Interviewer: The target is a DUF985 domain-containing protein, with this sequence: MNTKAKHYIEKLQLKLHPEGGWFREVYRADETISSDHLPKRYGSARCFSTSIYFLLEGVQFSSFHKLKSDEQWHFYDGSPVIIYSINETGILETIKLGNNLADGEMFQTVIKRNTWFAAEIADKNSFALIGCTVAPGFEFDDFELAKRNELLKLYPKFKHIISKLTKT

The starting minibinder is: SESSDAIKEDLEELAEILKEHGEEKMAEVMEQILEDYKKIKSKEDAEKMAKKLKKKYKLSDDEFWYLAMWFYIMYQRARQER

Predicted complex (target, then binder):
């Protein structure tokens, strides 16, 4: 394990994430918006926002999934992160999150709601530390993990990346 | 391979990682899930098992939230959509 990654995992008290990587929720707003004042897709109340630290190390990846809310990703340290998203019109988009602006890397980006997306780090001998903020705040009902075979049926032309970034 | 096989492998790996990091209580919780996860057929089954484990191991709210996350992910991987 990379020495700096190990340091972050210990000091930030990160836990292994079932979909891949390491994380810890560091903020959950204590005020809520009732379901009557939210878009109908939320079936219940949500807090204003939630934030996590997220760390990928080596060959770890964030599996294809989607959320009911927009998610902001902020690069903090390490390797560039490659984010793959499949929009509602079936177009695969790629964003590099990182600090090398000359190479077209971005410090931050927004992944729009209802978008299948996955992520991996560019340098498999390294790590990446990022922040992720969701508003309205995250609840488990908002999260849908991709099943490889179902996603392949929807987007067969992206077979390589879907097979790479899903678990069976 | 079935999605339940992948869940078993993930839980075994997680239990070993938790032991390596000195998290013996949560490692035992994951091993208990390994014994019983195929019995979870509904959200209500998952809630009952989570409450049983919370009481048995005296889980804190943070530990219980982490357990609930794992149950939710396992449920999504094992779901049988027609």
């Amino acid at each position: 394990m990379n020495t700096k990654a190990k340091h972050y995992i210990e000091k930030l008290q990160l836990k292994l994430h079932p979909e891949g990587g390491w994380f810890r929720e560091v903020y959950r707003a204590d005020e809520t918006i009732s379901s009557d004042h939210l878009p109908k897709r939320y079936g219940s109340a949500r807090c204003f926002s939630t934030s996590i630290y997220f760390l990928l190390e080596g060959v770890q990846f964030s599996s294809f999934h989607k959320l009911k809310s927009d998610e902001q990703w902020h690069f903090y340290d390490g390797s560039p992160v490659i984010i793959y998203s499949i929009n509602e019109t079936g177009i695969l988009e790629t964003i590099k999150l990182g600090n090398n602006l000359a190479d077209g890397e971005m410090f931050q980006t927004v992944i729009k709601r209802n978008t299948w997306f996955a992520a991996e780090i560019a340098d498999k001998n390294s790590f990446a530390l990022i922040g992720c903020t969701v508003a309205p705040g995250f609840e488990f009902d908002d999260f849908e993990l991709a099943k490889r075979n179902e996603l392949l049926k929807l987007y067969p032309k992206f077979k390589h990346i879907i097979s790479k970034l899903t678990k069976t | 391979s079935e999605s339940s096989d992948a869940i078993k492998e993930d839980l075994e790996e997680l239990a070993e990682i938790l032991k390596e990091h000195g998290e013996e209580k949560m490692a035992e919780v994951m091993e208990q899930i390994l014994e019983d996860y195929k019995k979870i057929k509904s959200k209500e089954d998952a809630e009952k098992m989570a409450k049983k484990l919370k009481k048995k191991y005296k889980l804190s709210d943070d530990e219980f939230w982490y357990l609930a996350m794992w149950f939710y992910i396992m449920y999504q991987r094992a779901r049988q959509e027609r």

Designer: Every structure and change in binding here is computed by a model, not measured.

Interviewer: The first trial is S3N/Y66N. Binder S3 has no steady contact, while Y66 packs against target K15 and F23 and hydrogen-bonds to the L16 backbone. How does engagement change?

Designer: Predicted engagement is about unchanged, so the starting design remains the incumbent. N3 grazes target T168. N66 loses F23 but keeps K15 and the backbone bond, which may be enough.

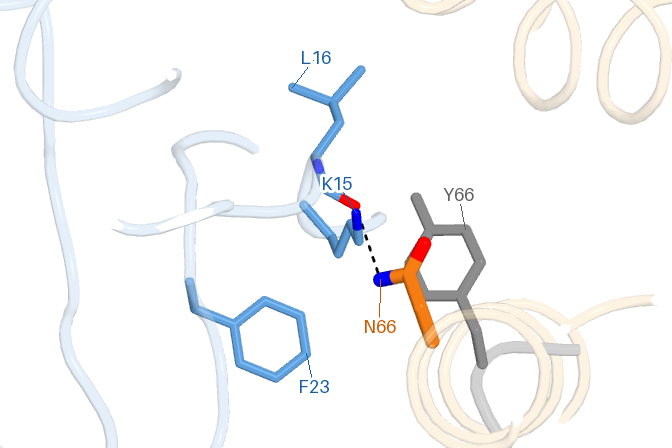
Y66N by target K15, L16 and F23, with the old side chain gray, the new orange and the target blue. Dashes in these pictures mark polar contacts in a single prediction; the description keeps to bonds found in a majority of the models.

Interviewer: Next is W65R/I73S. W65 rests on target F23 and F140, and I73 on P18 and F143. What happens to affinity?

Designer: Predicted affinity rises, and this becomes the incumbent. R65 forms a salt bridge with target E25, despite lying against the like-charged R28. S73 keeps P18 and hydrogen-bonds to E19. Pairing with these acidic residues may outweigh the lost packing, though neither edit is isolated.

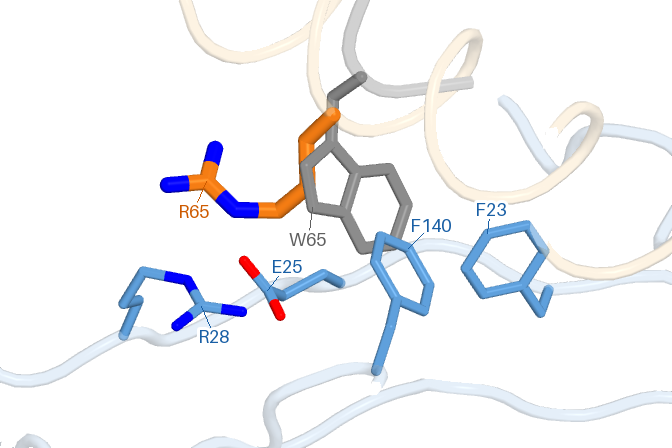
W65R by target F23, E25, R28 and F140.

Interviewer: Binder Q80 now touches target K147 and hydrogen-bonds to the A146 backbone. Is Q80N an improvement?

Designer: No, it is predicted to be roughly equal, and the incumbent stays. The shorter amide keeps K147 but loses the bond, which apparently contributes little.

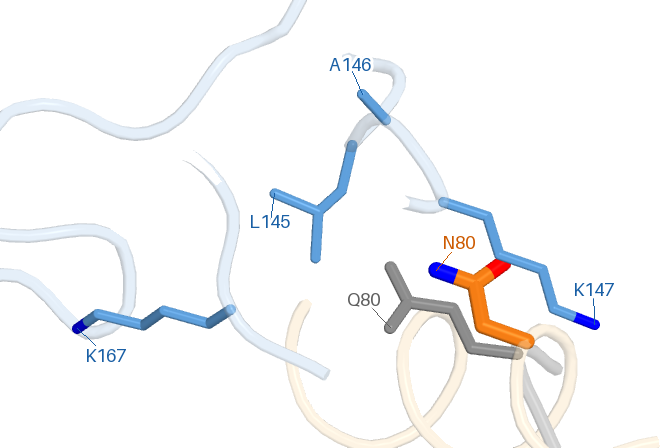
Q80N by target L145, A146, K147 and K167.

Interviewer: S73V/Q80N repeats that edit and replaces the serine that touches target P18 and bonds to E19. Does it help or hurt?

Designer: Neither, in the model. V73 packs against both residues, and N80 reaches the A146 backbone this time. Packing may substitute for the serine's hydrogen bond.

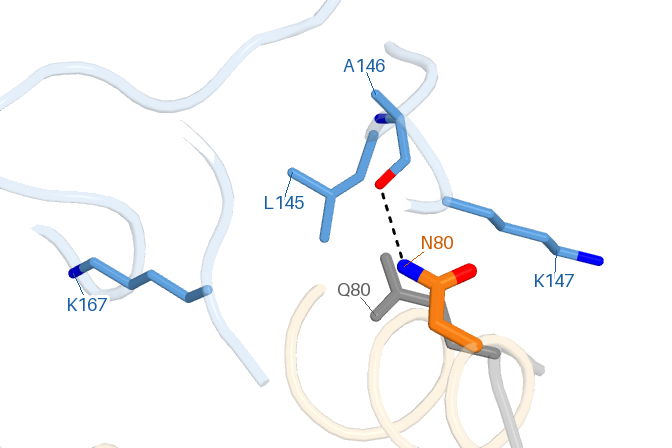
Q80N, made alongside S73V, by target L145, A146, K147 and K167.

Interviewer: Binder Y72 leans on target F140. What would you expect from Y72H?

Designer: Expect roughly unchanged binding. H72 contacts target F140 and F143 and hydrogen-bonds to the F140 backbone. A smaller ring seems adequate here.

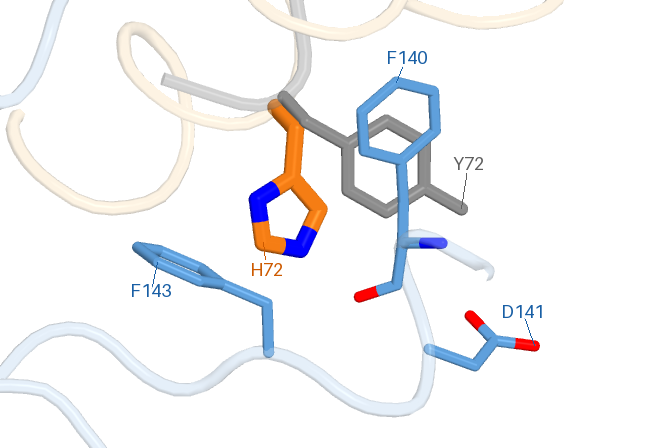
Y72H by target F140, D141 and F143.

Interviewer: Take E23Y/R77N. Binder E23, in a loop, brushes target K15. R77 bonds to the target's P18 backbone, near the positive K167. Gain, loss or neutral?

Designer: A predicted loss, with no reliable placement of the binder. Removing a negative charge near the lysine or shortening the arginine could each be responsible.

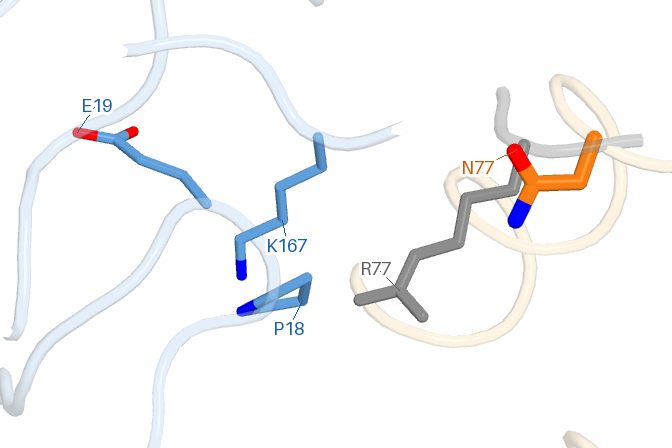
R77N by target P18, E19 and K167.

Interviewer: In M69F/Q80N, the methionine sits among target H17, P18, F23 and F140, and Q80 meets A146 and K147. How does engagement respond?

Designer: Modelled engagement stays about level. F69 trades target F23 for F138, while N80 keeps both contacts. This largely hydrophobic patch seems to accept a ring as readily as a flexible chain.

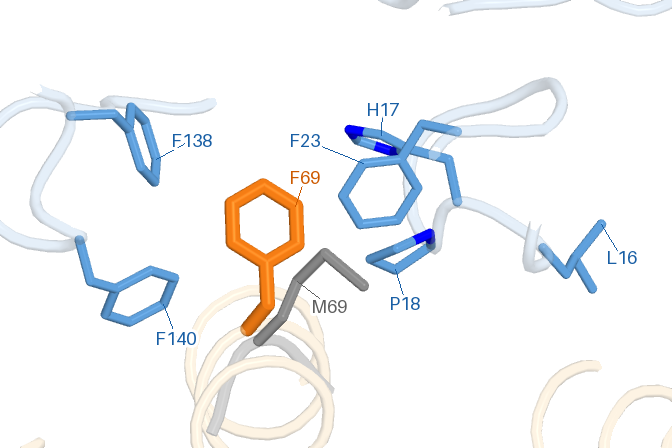
M69F by target L16, H17, P18, F23, F138 and F140.

Interviewer: Y72F removes the hydroxyl from the ring lying on target F140. What does affinity do?

Designer: Predicted affinity holds steady. F72 packs against target F140 and F143. Together with the histidine result, this suggests the hydroxyl is dispensable.

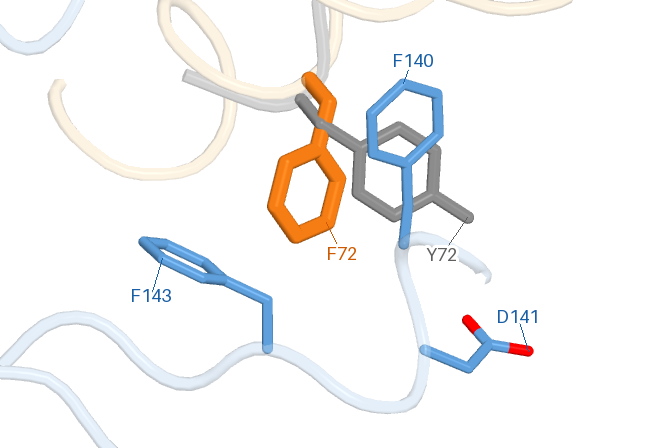
Y72F by target F140, D141 and F143.

Interviewer: Does M69F alone, amid target H17, P18, F23 and F140, improve on the incumbent?

Designer: No, the prediction is about equal. Here the ring exchanges target H17 for F138, probably rearranging the packing without bettering it.

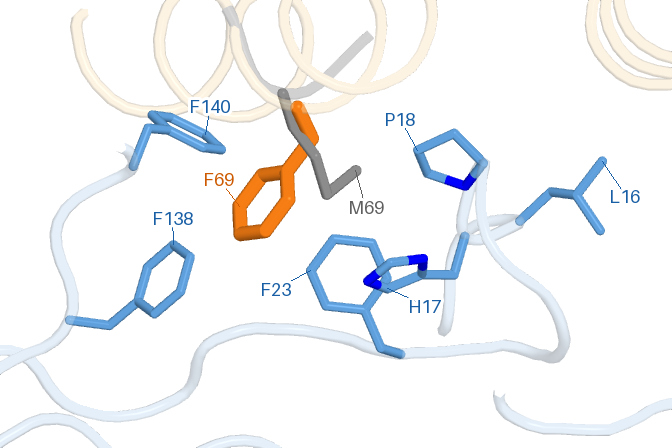
M69F alone by target L16, H17, P18, F23, F138 and F140.

Interviewer: Binder Y66 still touches target K15 and F23 and bonds to the L16 backbone. Does Y66F help or hurt?

Designer: It is predicted to hurt, and the binding arrangement becomes uncertain. Phenylalanine keeps the ring but lacks the hydroxyl. Since asparagine kept the bond and was tolerated in the starting design, that polar contact probably matters.

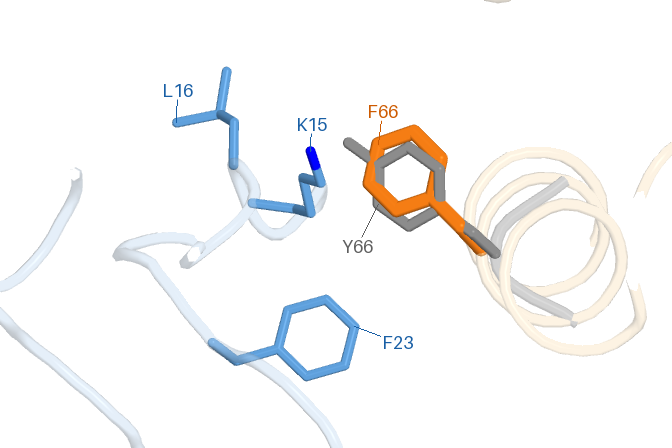
Y66F by target K15, L16 and F23.

Interviewer: Binder K43 forms a salt bridge with target D141, as R65 does with E25. What do you expect from K43H/R65E?

Designer: Weaker binding, likely, and the model finds no convincing pose. Histidine is mostly uncharged, and glutamate would face another acid. Both bridges are probably lost, but their shares can't be separated.

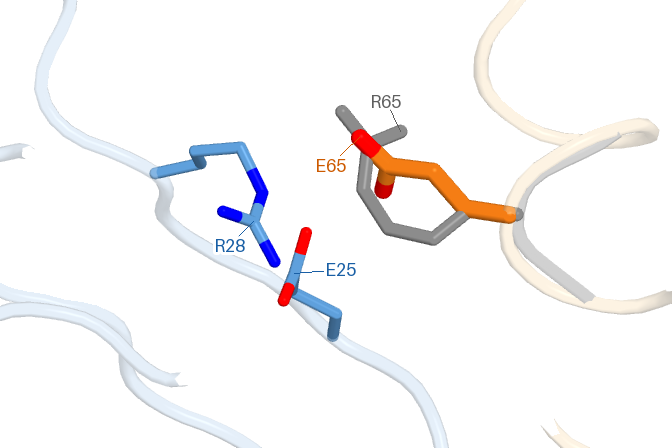
R65E, laid onto the earlier design's pose, by target E25 and R28.

Interviewer: Binder W70 covers target L16 and P18. Is W70F a gain, a loss or neutral?

Designer: A computed loss, with the binder's position in doubt. The smaller ring may cover that nonpolar surface less well.

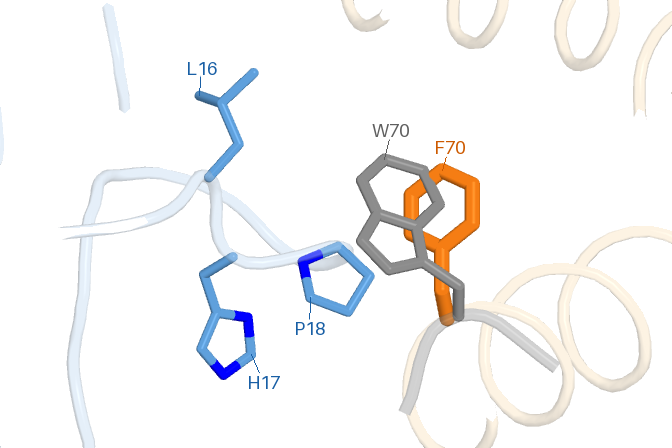
W70F by target L16, H17 and P18.

Interviewer: Consider L14I/E23W. Binder L14 packs against target L16, and binder E23 just reaches K15. What becomes of engagement?

Designer: Predicted engagement weakens. I14 has no steady contact, W23 lies against target K15, and binder I17 shifts from target W22 to L16. The branched isoleucine may disturb the first helix, or the lost charge may be the cost.

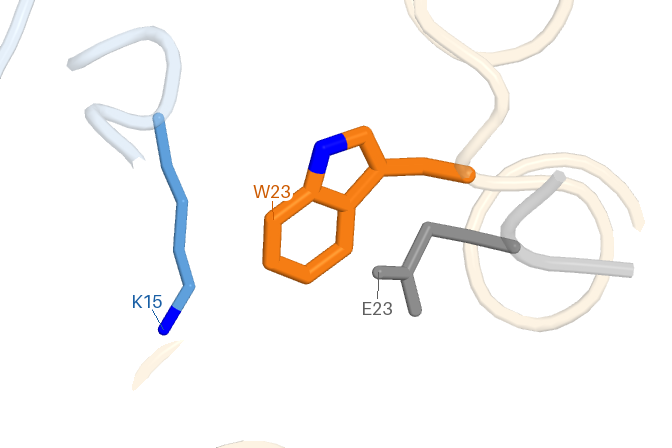
E23W by target K15.

Interviewer: E23W/K43S replaces the glutamate near target K15 and the lysine paired with target D141. Where does affinity go?

Designer: Predicted affinity falls, and no dependable pose emerges. Each edit removes a charge that complements the target, so either could contribute.

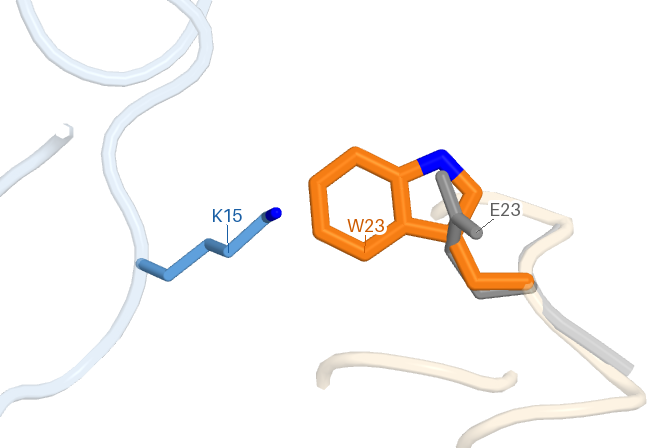
E23W, made alongside K43S, by target K15.

Interviewer: Y66M returns to the tyrosine contacting target K15, L16 and F23. Is it an improvement?

Designer: No, it is predicted to be a large step backward, without a trustworthy pose. Methionine offers neither the ring nor a hydrogen-bond donor, which may explain why it fares worse than phenylalanine.

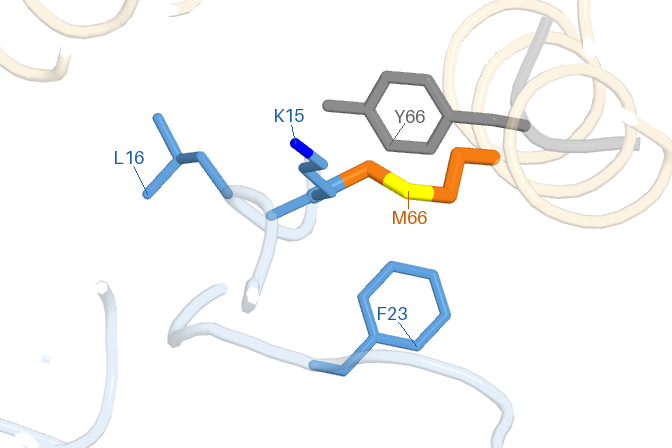
Y66M by target K15, L16 and F23.

Interviewer: In K43R/Q76T, the lysine pairs with target D141, while Q76 bonds to the F143 backbone and touches L145. Help or hurt?

Designer: Neither, by prediction, so the W65R/I73S design is still the incumbent. R43 keeps the salt bridge. T76 loses the bond but packs against target L145 and K147. Positive charge at 43 seems to matter more than which residue supplies it.

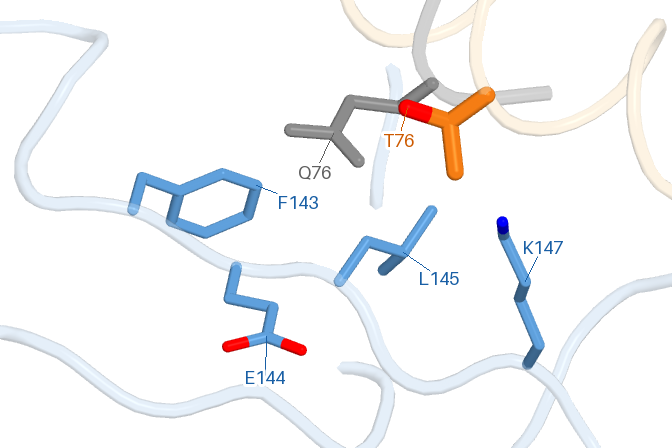
Q76T by target F143, E144, L145 and K147.

Interviewer: Binder L14 rests on target L16, and binder H21 now has no steady contact. What would you expect from L14A/H21Q?

Designer: Expect much stronger binding, and this becomes the incumbent. A14 only skims target L16, while Q21 hydrogen-bonds to target K15 and the target's L14 backbone. Binder E13 and L18 gain contacts with target L16 and K15, and S3 bonds to the T168 backbone. Less bulk and a new polar anchor may seat the first helix better, though the credit can't be divided.

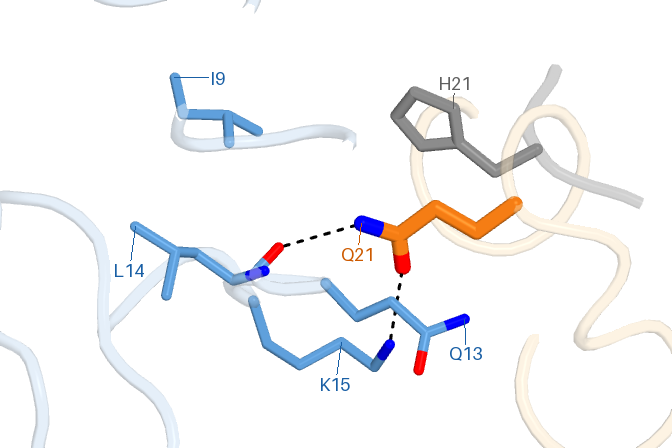
H21Q by target I9, Q13, L14 and K15.

Interviewer: Binder I17 packs against target L16 and W22. How do you label I17S?

Designer: A predicted gain, and it is carried forward. S17 retains only W22, while binder E23 now packs against target K15. A smaller side chain may let the helix and loop settle, but the contacts alone don't establish why.

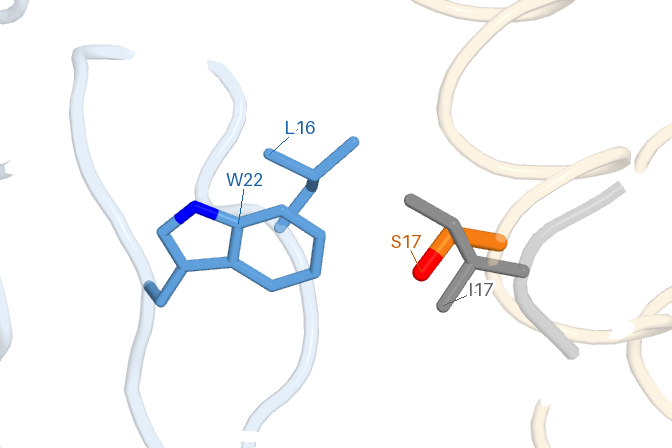
I17S by target L16 and W22.

Interviewer: Which design is best overall?

Designer: The one carrying L14A/I17S/H21Q/W65R/I73S. It is predicted to bind far better than the start, with a confidently modelled interface: SESSDAIKEDLEEAAESLKEQGEEKMAEVMEQILEDYKKIKSKEDAEKMAKKLKKKYKLSDDEFRYLAMWFYSMYQRARQER

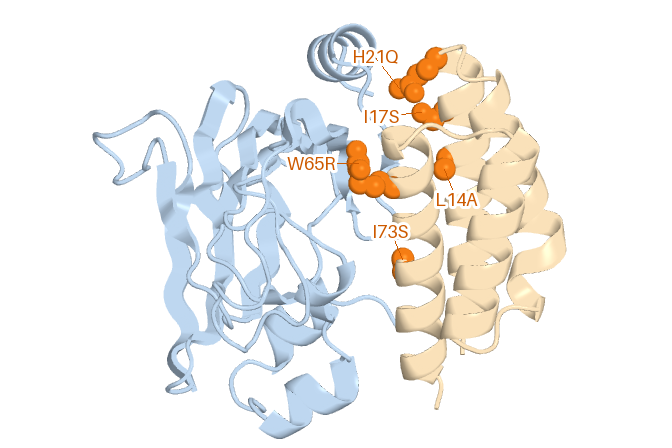
The final complex, with the target pale blue, the binder pale orange and the changed side chains as orange spheres.

Interviewer: What does this target want from a binder?

Designer: The predictions favor a fourth helix that combines packing with polar anchors. Binder 66 needs a hydrogen-bond donor for the target's L16 backbone, and 70 prefers tryptophan over target P18. Methionine or phenylalanine suits 69, and a ring suits 72, both against target F140. Binder 73, 76 and 80 tolerate some variation.

On the first helix, they favor small residues at 14 and 17, beside target L16 and W22, and glutamine at 21 for the target's L14 backbone. They also favor positive residues at binder 43 and 65, facing target D141 and E25, glutamate at binder 23 by target K15, and arginine at 77 by target P18 and E19. Apart from 17, these preferences rest on paired edits and are less certain.

Avoid a nonpolar residue at binder 66 or a smaller ring at 70, and be wary of aromatics at 23 or of losing the complementary charges.